The target was a bacterial protein containing a transglutaminase-like domain. Its site combined helical surface with neighboring loops, and the binder, a 91-residue minibinder, faced it mainly with its second and third helices. All structures and binding effects described here were predicted by models, and none was measured in an experiment.

Target sequence: MTTASLQDFVAPGRYIDSDADNVVAFARRVAGAAPDATAAAVALYYAIRDGIVYTPYCDFRSPETYRASACLARGSGFCVAKSALLAAAARAARIPARVGFADVRNHLSSRRLRALMGTDVFYYHGYTELHLGDGWVKATPAFDRGLCERFGVRPLEFDGLSDSLFHPYDMSGRRHMEYVRDRGPHQDVPVDAIIETFERCYPALTAAGDPAPPGRFREEAEPLS

Starting binder sequence: HRITEESLERLIEELEELAEEHGEDPGSEAIRKGVAIVEFYLRLFRMMREAGMDDEAIDRVLRALLENAIELLREAGNEEVARKIEEFLNS

Predicted starting complex, target first:
């Protein structure tokens, strides 16, 4: 039996490719002058949350959709890609990081996305875990501020000390995301398992395969009522 | 009061003056480390404003970060700097 160590979570992965030139440069630019790991992690979080446009209109059969360096280069991605990018940038800053997954019932959507998915359950919703201080802290960089404004919800804040996860309720008491199943953390993105699940559960979404302009989902996003 | 770009700049100036009062002793070096911490948070403030975060959200994040910095500074024995930052947060 082998036990994972913190070293396993600073090493470059196939999809959390923290050694890619653009990821290294990004981490240095955003976090290189940080006085400690917590400050670095917070800077990276906000740079990615708001600097990388959220879109679920991706080619989900392509490994490039899930790769951190590719997400950074595109400037857009969905929750798994943005979470992988935060993990990769954190590893480049020598912060142990990994991607965690949960199945969630997601009320924050668009008419088009709901039609393509056929369900309100999002399998493999991705988030990032960062080892800060004495333990792992969860961060959810998926929804940028602009998208949250369209939904009428507050963006998720992250201070590097407490878990930053979607609450079952927004500030007005309306539901927006409910955790259904915890899949736990992974050293790298389990792309084959995700693709297999998406093809089974969202055949119309995976067949569409059409990368849209980065801002289309925000334009289509429906206010939470 | 809410943390602002101007208030962070003033805190940096106050810490720099404090460092000058200590001259070349170990207290001066400790205070200059405090300056570096606040300078980074001023840059983070600017980045978050450029990303479009509202002032309330920026204030909440920076308060949490500065409270963490106070804790780390005290653990390192930098009580004078920690106290200065604490006074700033409570002003």

The first variant carried M48F in the binder's second helix, where Met48 rested against target Tyr46. Predicted affinity rose, and this variant became the incumbent, the design on which the next mutation was made and against which it was judged. Phe48 kept the same partner, so the gain probably came from a better fit: an aromatic ring offers tyrosine a broader, less flexible surface than methionine does.

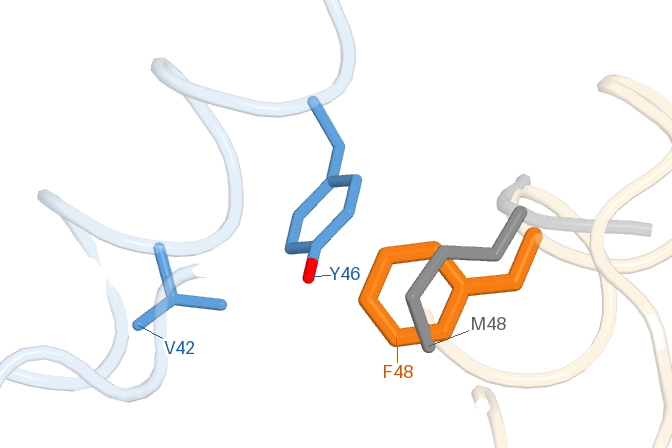
M48F is shown near target Val42 and Tyr46, with the old side chain in gray, the new one in orange and target residues in blue. The close-ups each come from a single predicted structure, whose polar contacts are dashed; a bond that most other predictions lack is treated as absent in the text.

In the third helix, L72N replaced a leucine that lay against target Asp36. The mutation was predicted to be helpful and was kept. Asn72 made a hydrogen bond to that aspartate. A carboxylate gains little from a hydrocarbon neighbor, so an amide able to donate a hydrogen bond was likely the better match.

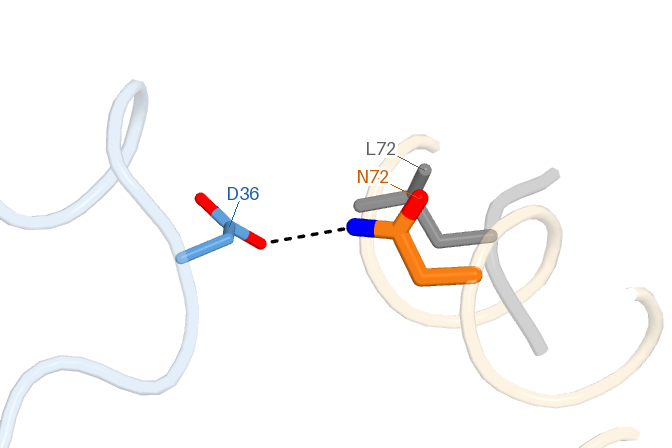
L72N is shown beside target Asp36.

Next came G34S, at a second-helix glycine with no lasting contact with the target. This variant was predicted to bind more weakly and was dropped. Ser34 found no partner either, and the bond between binder Asn72 and target Asp36 disappeared. The added side chain may have nudged the binder's helices, affecting the interface from a distance.

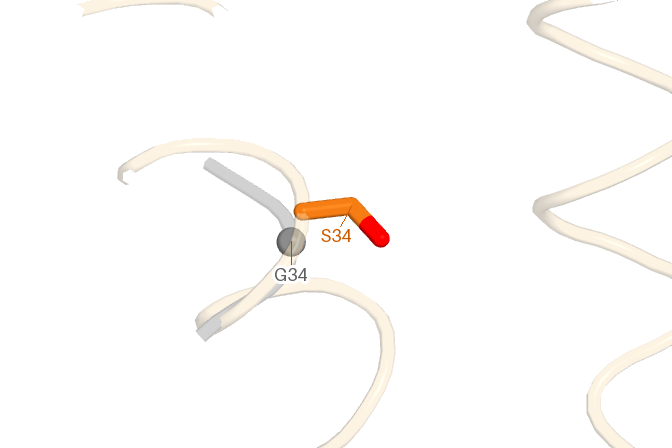
G34S is shown, with no target residue near enough to draw.

D25N removed the charge from a binder loop residue that did not engage the target. Predicted affinity was about the same, and the incumbent stayed. Asn25 also remained off the interface. Binder Tyr41 lost its contact with target Pro35, apparently at little cost.

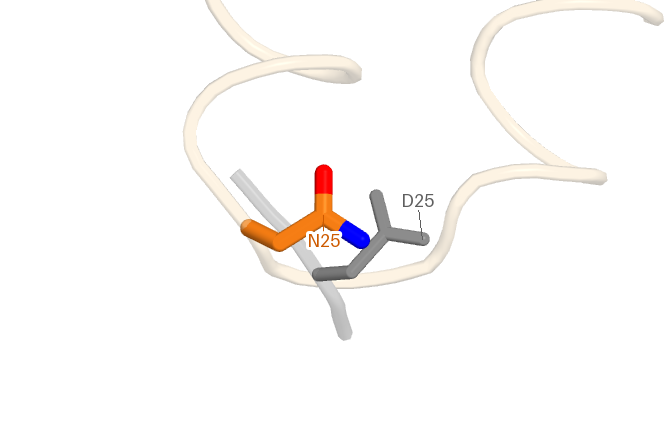
D25N is shown, with no target residue within drawing range.

The following variant paired F40Y with A57R. Binder Phe40, in the second helix, lay against target Ala33, Ala34 and Pro35, while Ala57, in the third, only grazed target Glu157. Together the mutations were predicted to be very damaging and were discarded. The model could not place this binder reliably, leaving no contacts to interpret. Pressing a tyrosine hydroxyl into a nonpolar patch may have been costly, but the new arginine could also have been responsible.

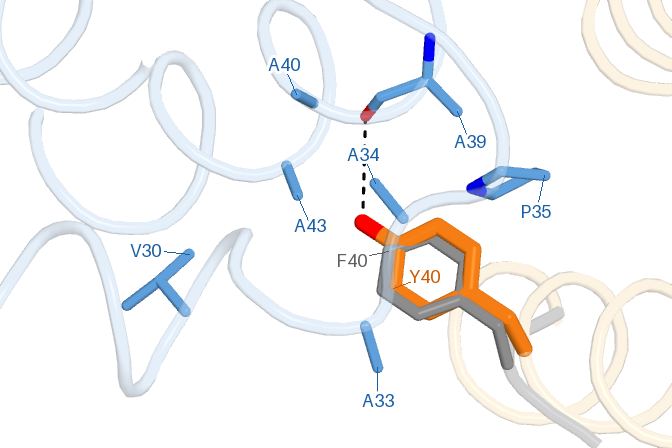
F40Y is shown among target residues including Ala33, Ala34, Pro35 and Ala39.

L65Q changed a third-helix leucine that touched target Thr38 and Val42. Predicted affinity increased, making this the new incumbent. Gln65 gave up Thr38 but still leaned on Val42, and it formed a hydrogen bond to the backbone of target Asp159. Glutamine probably suited this boundary because its methylene groups could pack while its amide reached a polar partner.

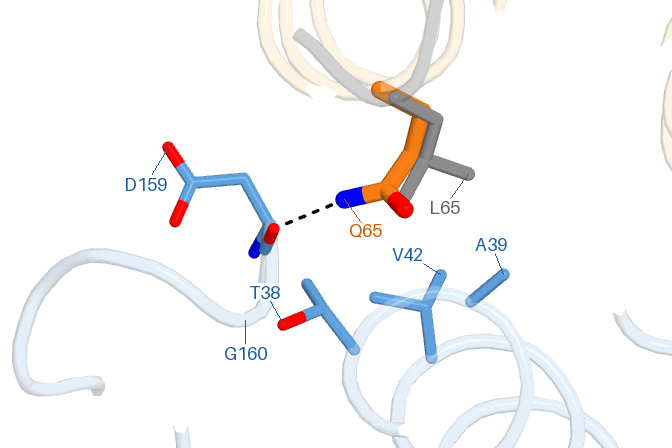
L65Q is shown with target Thr38, Ala39, Val42, Asp159 and Gly160.

K33E and N68R were then made together. Binder Lys33, in the second helix, had no regular target partner, and Asn68, in the third, brushed target Asp36, Thr38 and Leu161. The pair was predicted to be advantageous, and both were carried forward. Arg68 formed a salt bridge with Asp36 and settled against Thr38 and Leu161. Glu33 stayed clear of the target, and binder Tyr41 lost touch with target Ala39. Arginine's reach and positive charge offered the likeliest explanation, though neither mutation was tested alone.

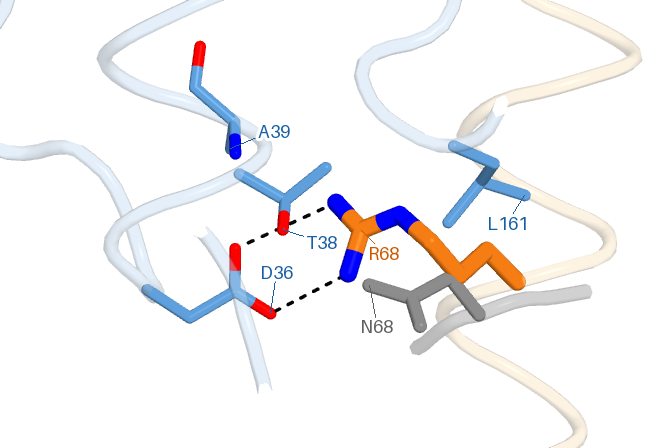
N68R is shown with target Asp36, Thr38, Ala39 and Leu161.

L44K put a lysine in the second helix, where Leu44 had sat against target Ala43. Predicted affinity fell sharply, so the leucine was retained. No trustworthy arrangement of the complex emerged. Lysine's charge would probably have had to shed water against a nonpolar surface that offered nothing in return.

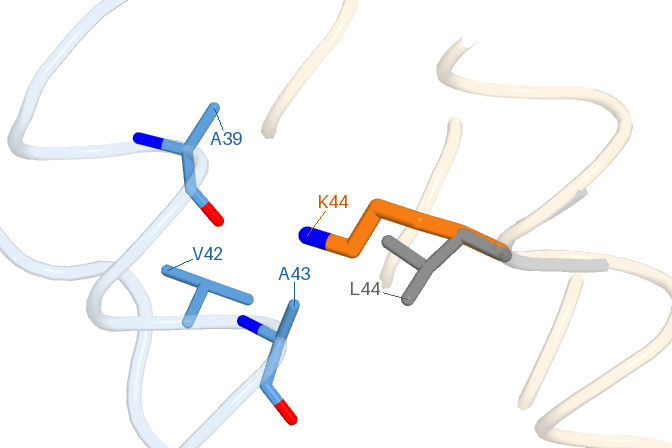
L44K is overlaid on the incumbent's pose, near target Ala39, Val42 and Ala43.

E71K reversed the charge of a third-helix glutamate with no persistent target contact. It was predicted to be harmless but brought no gain, and was not adopted. Lys71 did not engage the target either, suggesting that extra positive charge on this helix did little without a partner in reach.

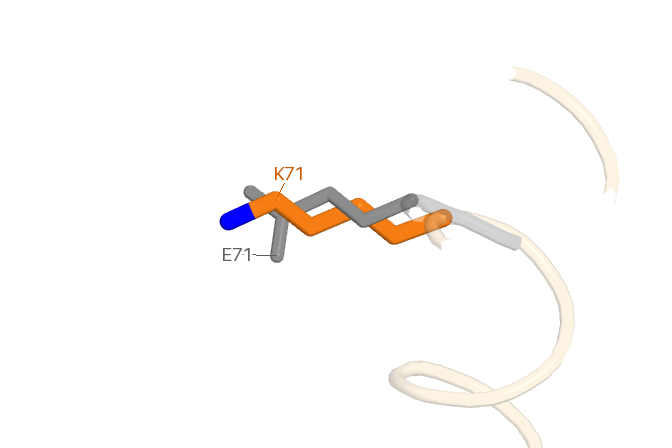
E71K is shown, with no target residue close enough to appear.

R43T shortened a second-helix arginine that skimmed target Arg29, Val30 and Ala33. The mutation was predicted to be tolerated, with little change either way, and the incumbent kept Arg43. Thr43 made no stable contact, so those glancing interactions had probably contributed little at this stage.

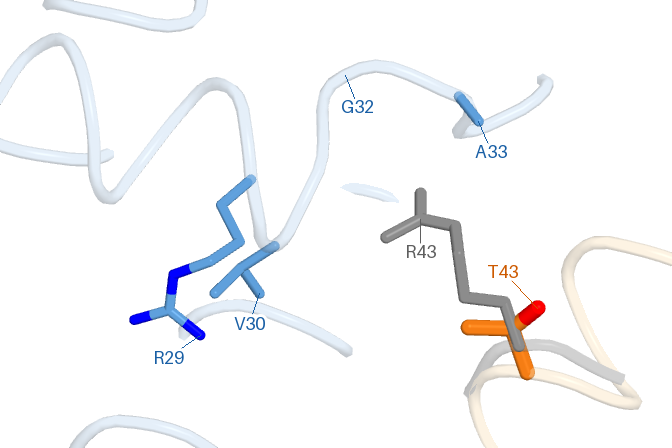
R43T is shown near target Arg29, Val30, Gly32 and Ala33.

With F40R, arginine replaced the binder ring that now covered target Ala33, Ala34, Pro35 and Ala39. The variant was predicted to bind far more weakly and was rejected. Its position on the target could not be established. Because this mutation came alone, the loss could be assigned to position 40, where a charged group was presumably a poor substitute for a ring on alanine and proline.

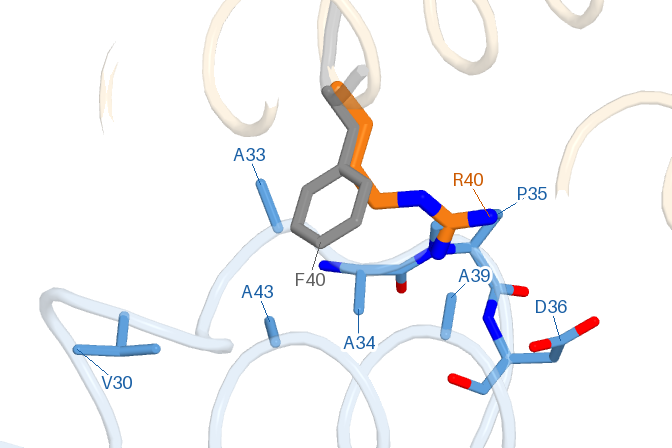
F40R is overlaid on the incumbent's pose, among target residues including Ala33, Ala34, Pro35 and Ala39.

Another variant combined G52A and R68E. Gly52, in a binder loop, lightly touched target Arg145, while binder Arg68 held its salt bridge to Asp36 and lay along Thr38 and Leu161. The combination was predicted to be severely harmful and was set aside. Ala52 still brushed Arg145, but Glu68 made only faint contact with Asp36 and Leu161; binder Tyr41 regained target Ala39. Trading a salt bridge for two neighboring negative charges was the likely cause, although alanine might also have strained the loop.

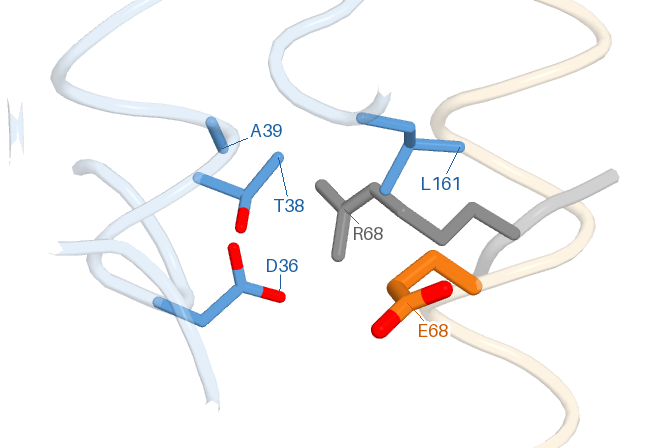
R68E is shown with target Asp36, Thr38, Ala39 and Leu161.

F40T and F48L exchanged two of the binder's phenylalanines, the first lying on target Ala33, Ala34, Pro35 and Ala39, the second on target Tyr46. Predicted affinity decreased steeply, and the incumbent stood. The model gave no dependable binding geometry. Both replacements were smaller and may have left nonpolar surface uncovered, but their shares of the loss could not be separated.

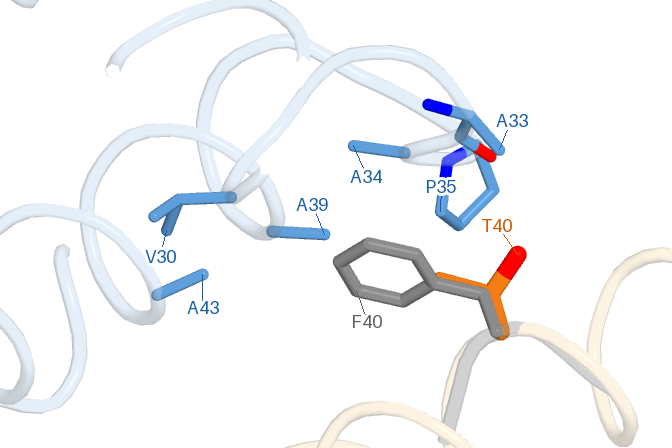
F40T is overlaid on the incumbent's pose, near target residues including Ala33, Ala34, Pro35 and Ala39.

L62V and A69M altered two third-helix residues, neither in regular contact with the target. This variant was predicted to bind more tightly and took over as the incumbent. Met69 reached target Pro35, Val62 stayed off the interface, and binder Arg43 gained a hydrogen bond to the backbone of target Gly32. The longer methionine plausibly added useful nonpolar packing, though Val62 could have helped by adjusting how the helices sat together.

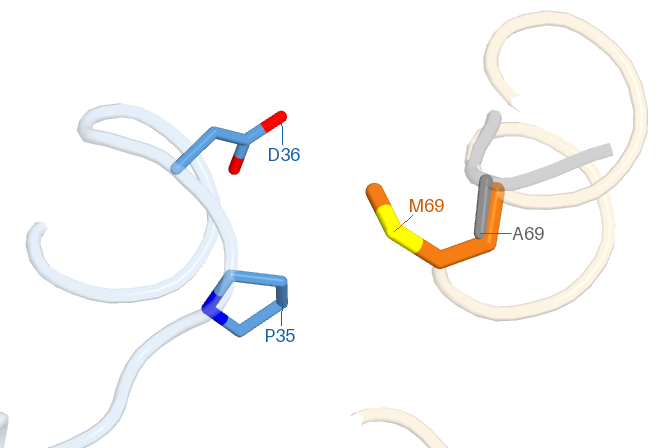
A69M is shown beside target Pro35 and Asp36.

F40I and L44N changed neighbors on one face of the second helix, where Phe40 met target Ala33, Ala34, Pro35 and Ala39, and Leu44 met target Ala43. Predicted affinity fell a long way, and neither mutation was kept. The complex was too uncertain for contacts to be read. Isoleucine may have lacked the ring's shape, and asparagine, like lysine earlier, may have been too polar for position 44; either could account for the result.

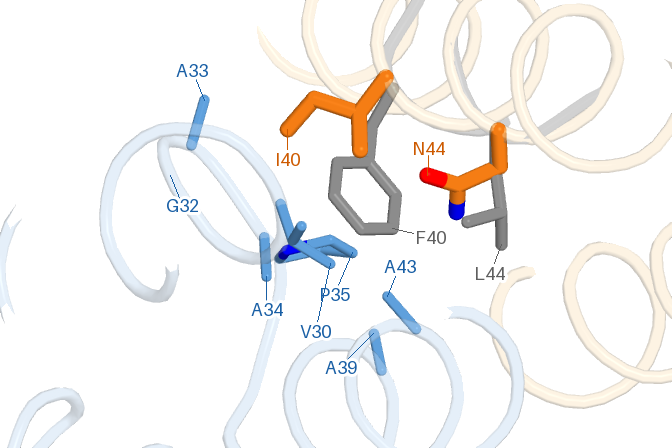
F40I and L44N are overlaid on the incumbent's pose, near target residues including Ala33, Pro35, Ala39 and Ala43.

E24A trimmed a glutamate in a binder loop that had no steady partner on the target. Predicted affinity hardly moved, leaving the incumbent in place. Ala24 likewise made no lasting contact, consistent with this loop having little role in the interface.

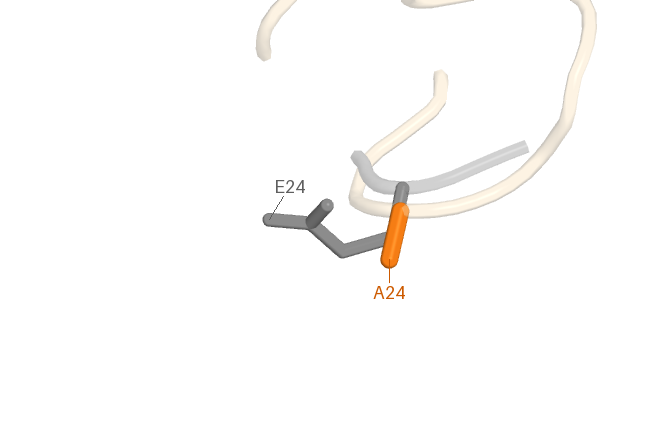
E24A is shown, with no target residue near enough to include.

The best design overall was therefore the one produced by L62V and A69M, which also carried M48F, L72N, L65Q, K33E and N68R. It was predicted to bind far more tightly than the starting binder, and its interface was modelled with confidence.

Final binder sequence: HRITEESLERLIEELEELAEEHGEDPGSEAIREGVAIVEFYLRLFRMFREAGMDDEAIDRVVRAQLERMIENLREAGNEEVARKIEEFLNS

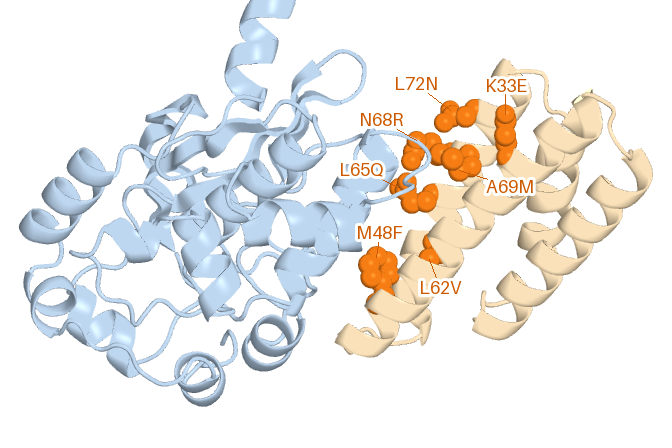
The whole final complex is shown with the target in pale blue, the binder in pale orange and side chains that differ from the start as orange spheres.

Taken together, the predictions favored a nonpolar center built mainly on the binder's second helix. Phe40 covered target Ala33, Ala34, Pro35 and Ala39, Leu44 met target Ala43, and Met47 touched target Val30 and Ala47. Target Tyr46 preferred phenylalanine to methionine at binder position 48, with binder Met53 and Val61 alongside, while binder Ile37 and Met69 added packing on target Pro35.

Around that center, the predictions favored polar side chains with specific partners: binder Arg68 and Asn72 for target Asp36, and binder Gln65 for the backbone of target Asp159. The final model also joined binder Arg60 to target Glu157, the backbone of binder Gly52 to target Arg145, and binder Arg43 to the backbone of target Arg29 and Gly32, although the value of these bonds was not isolated. Charge changes at binder positions 24, 25 and 71 made little difference. The predictions argued against replacing Phe40 or Leu44, above all with charged residues, against serine in place of binder Gly34, and probably against an acidic side chain at position 68 facing the target's Asp36.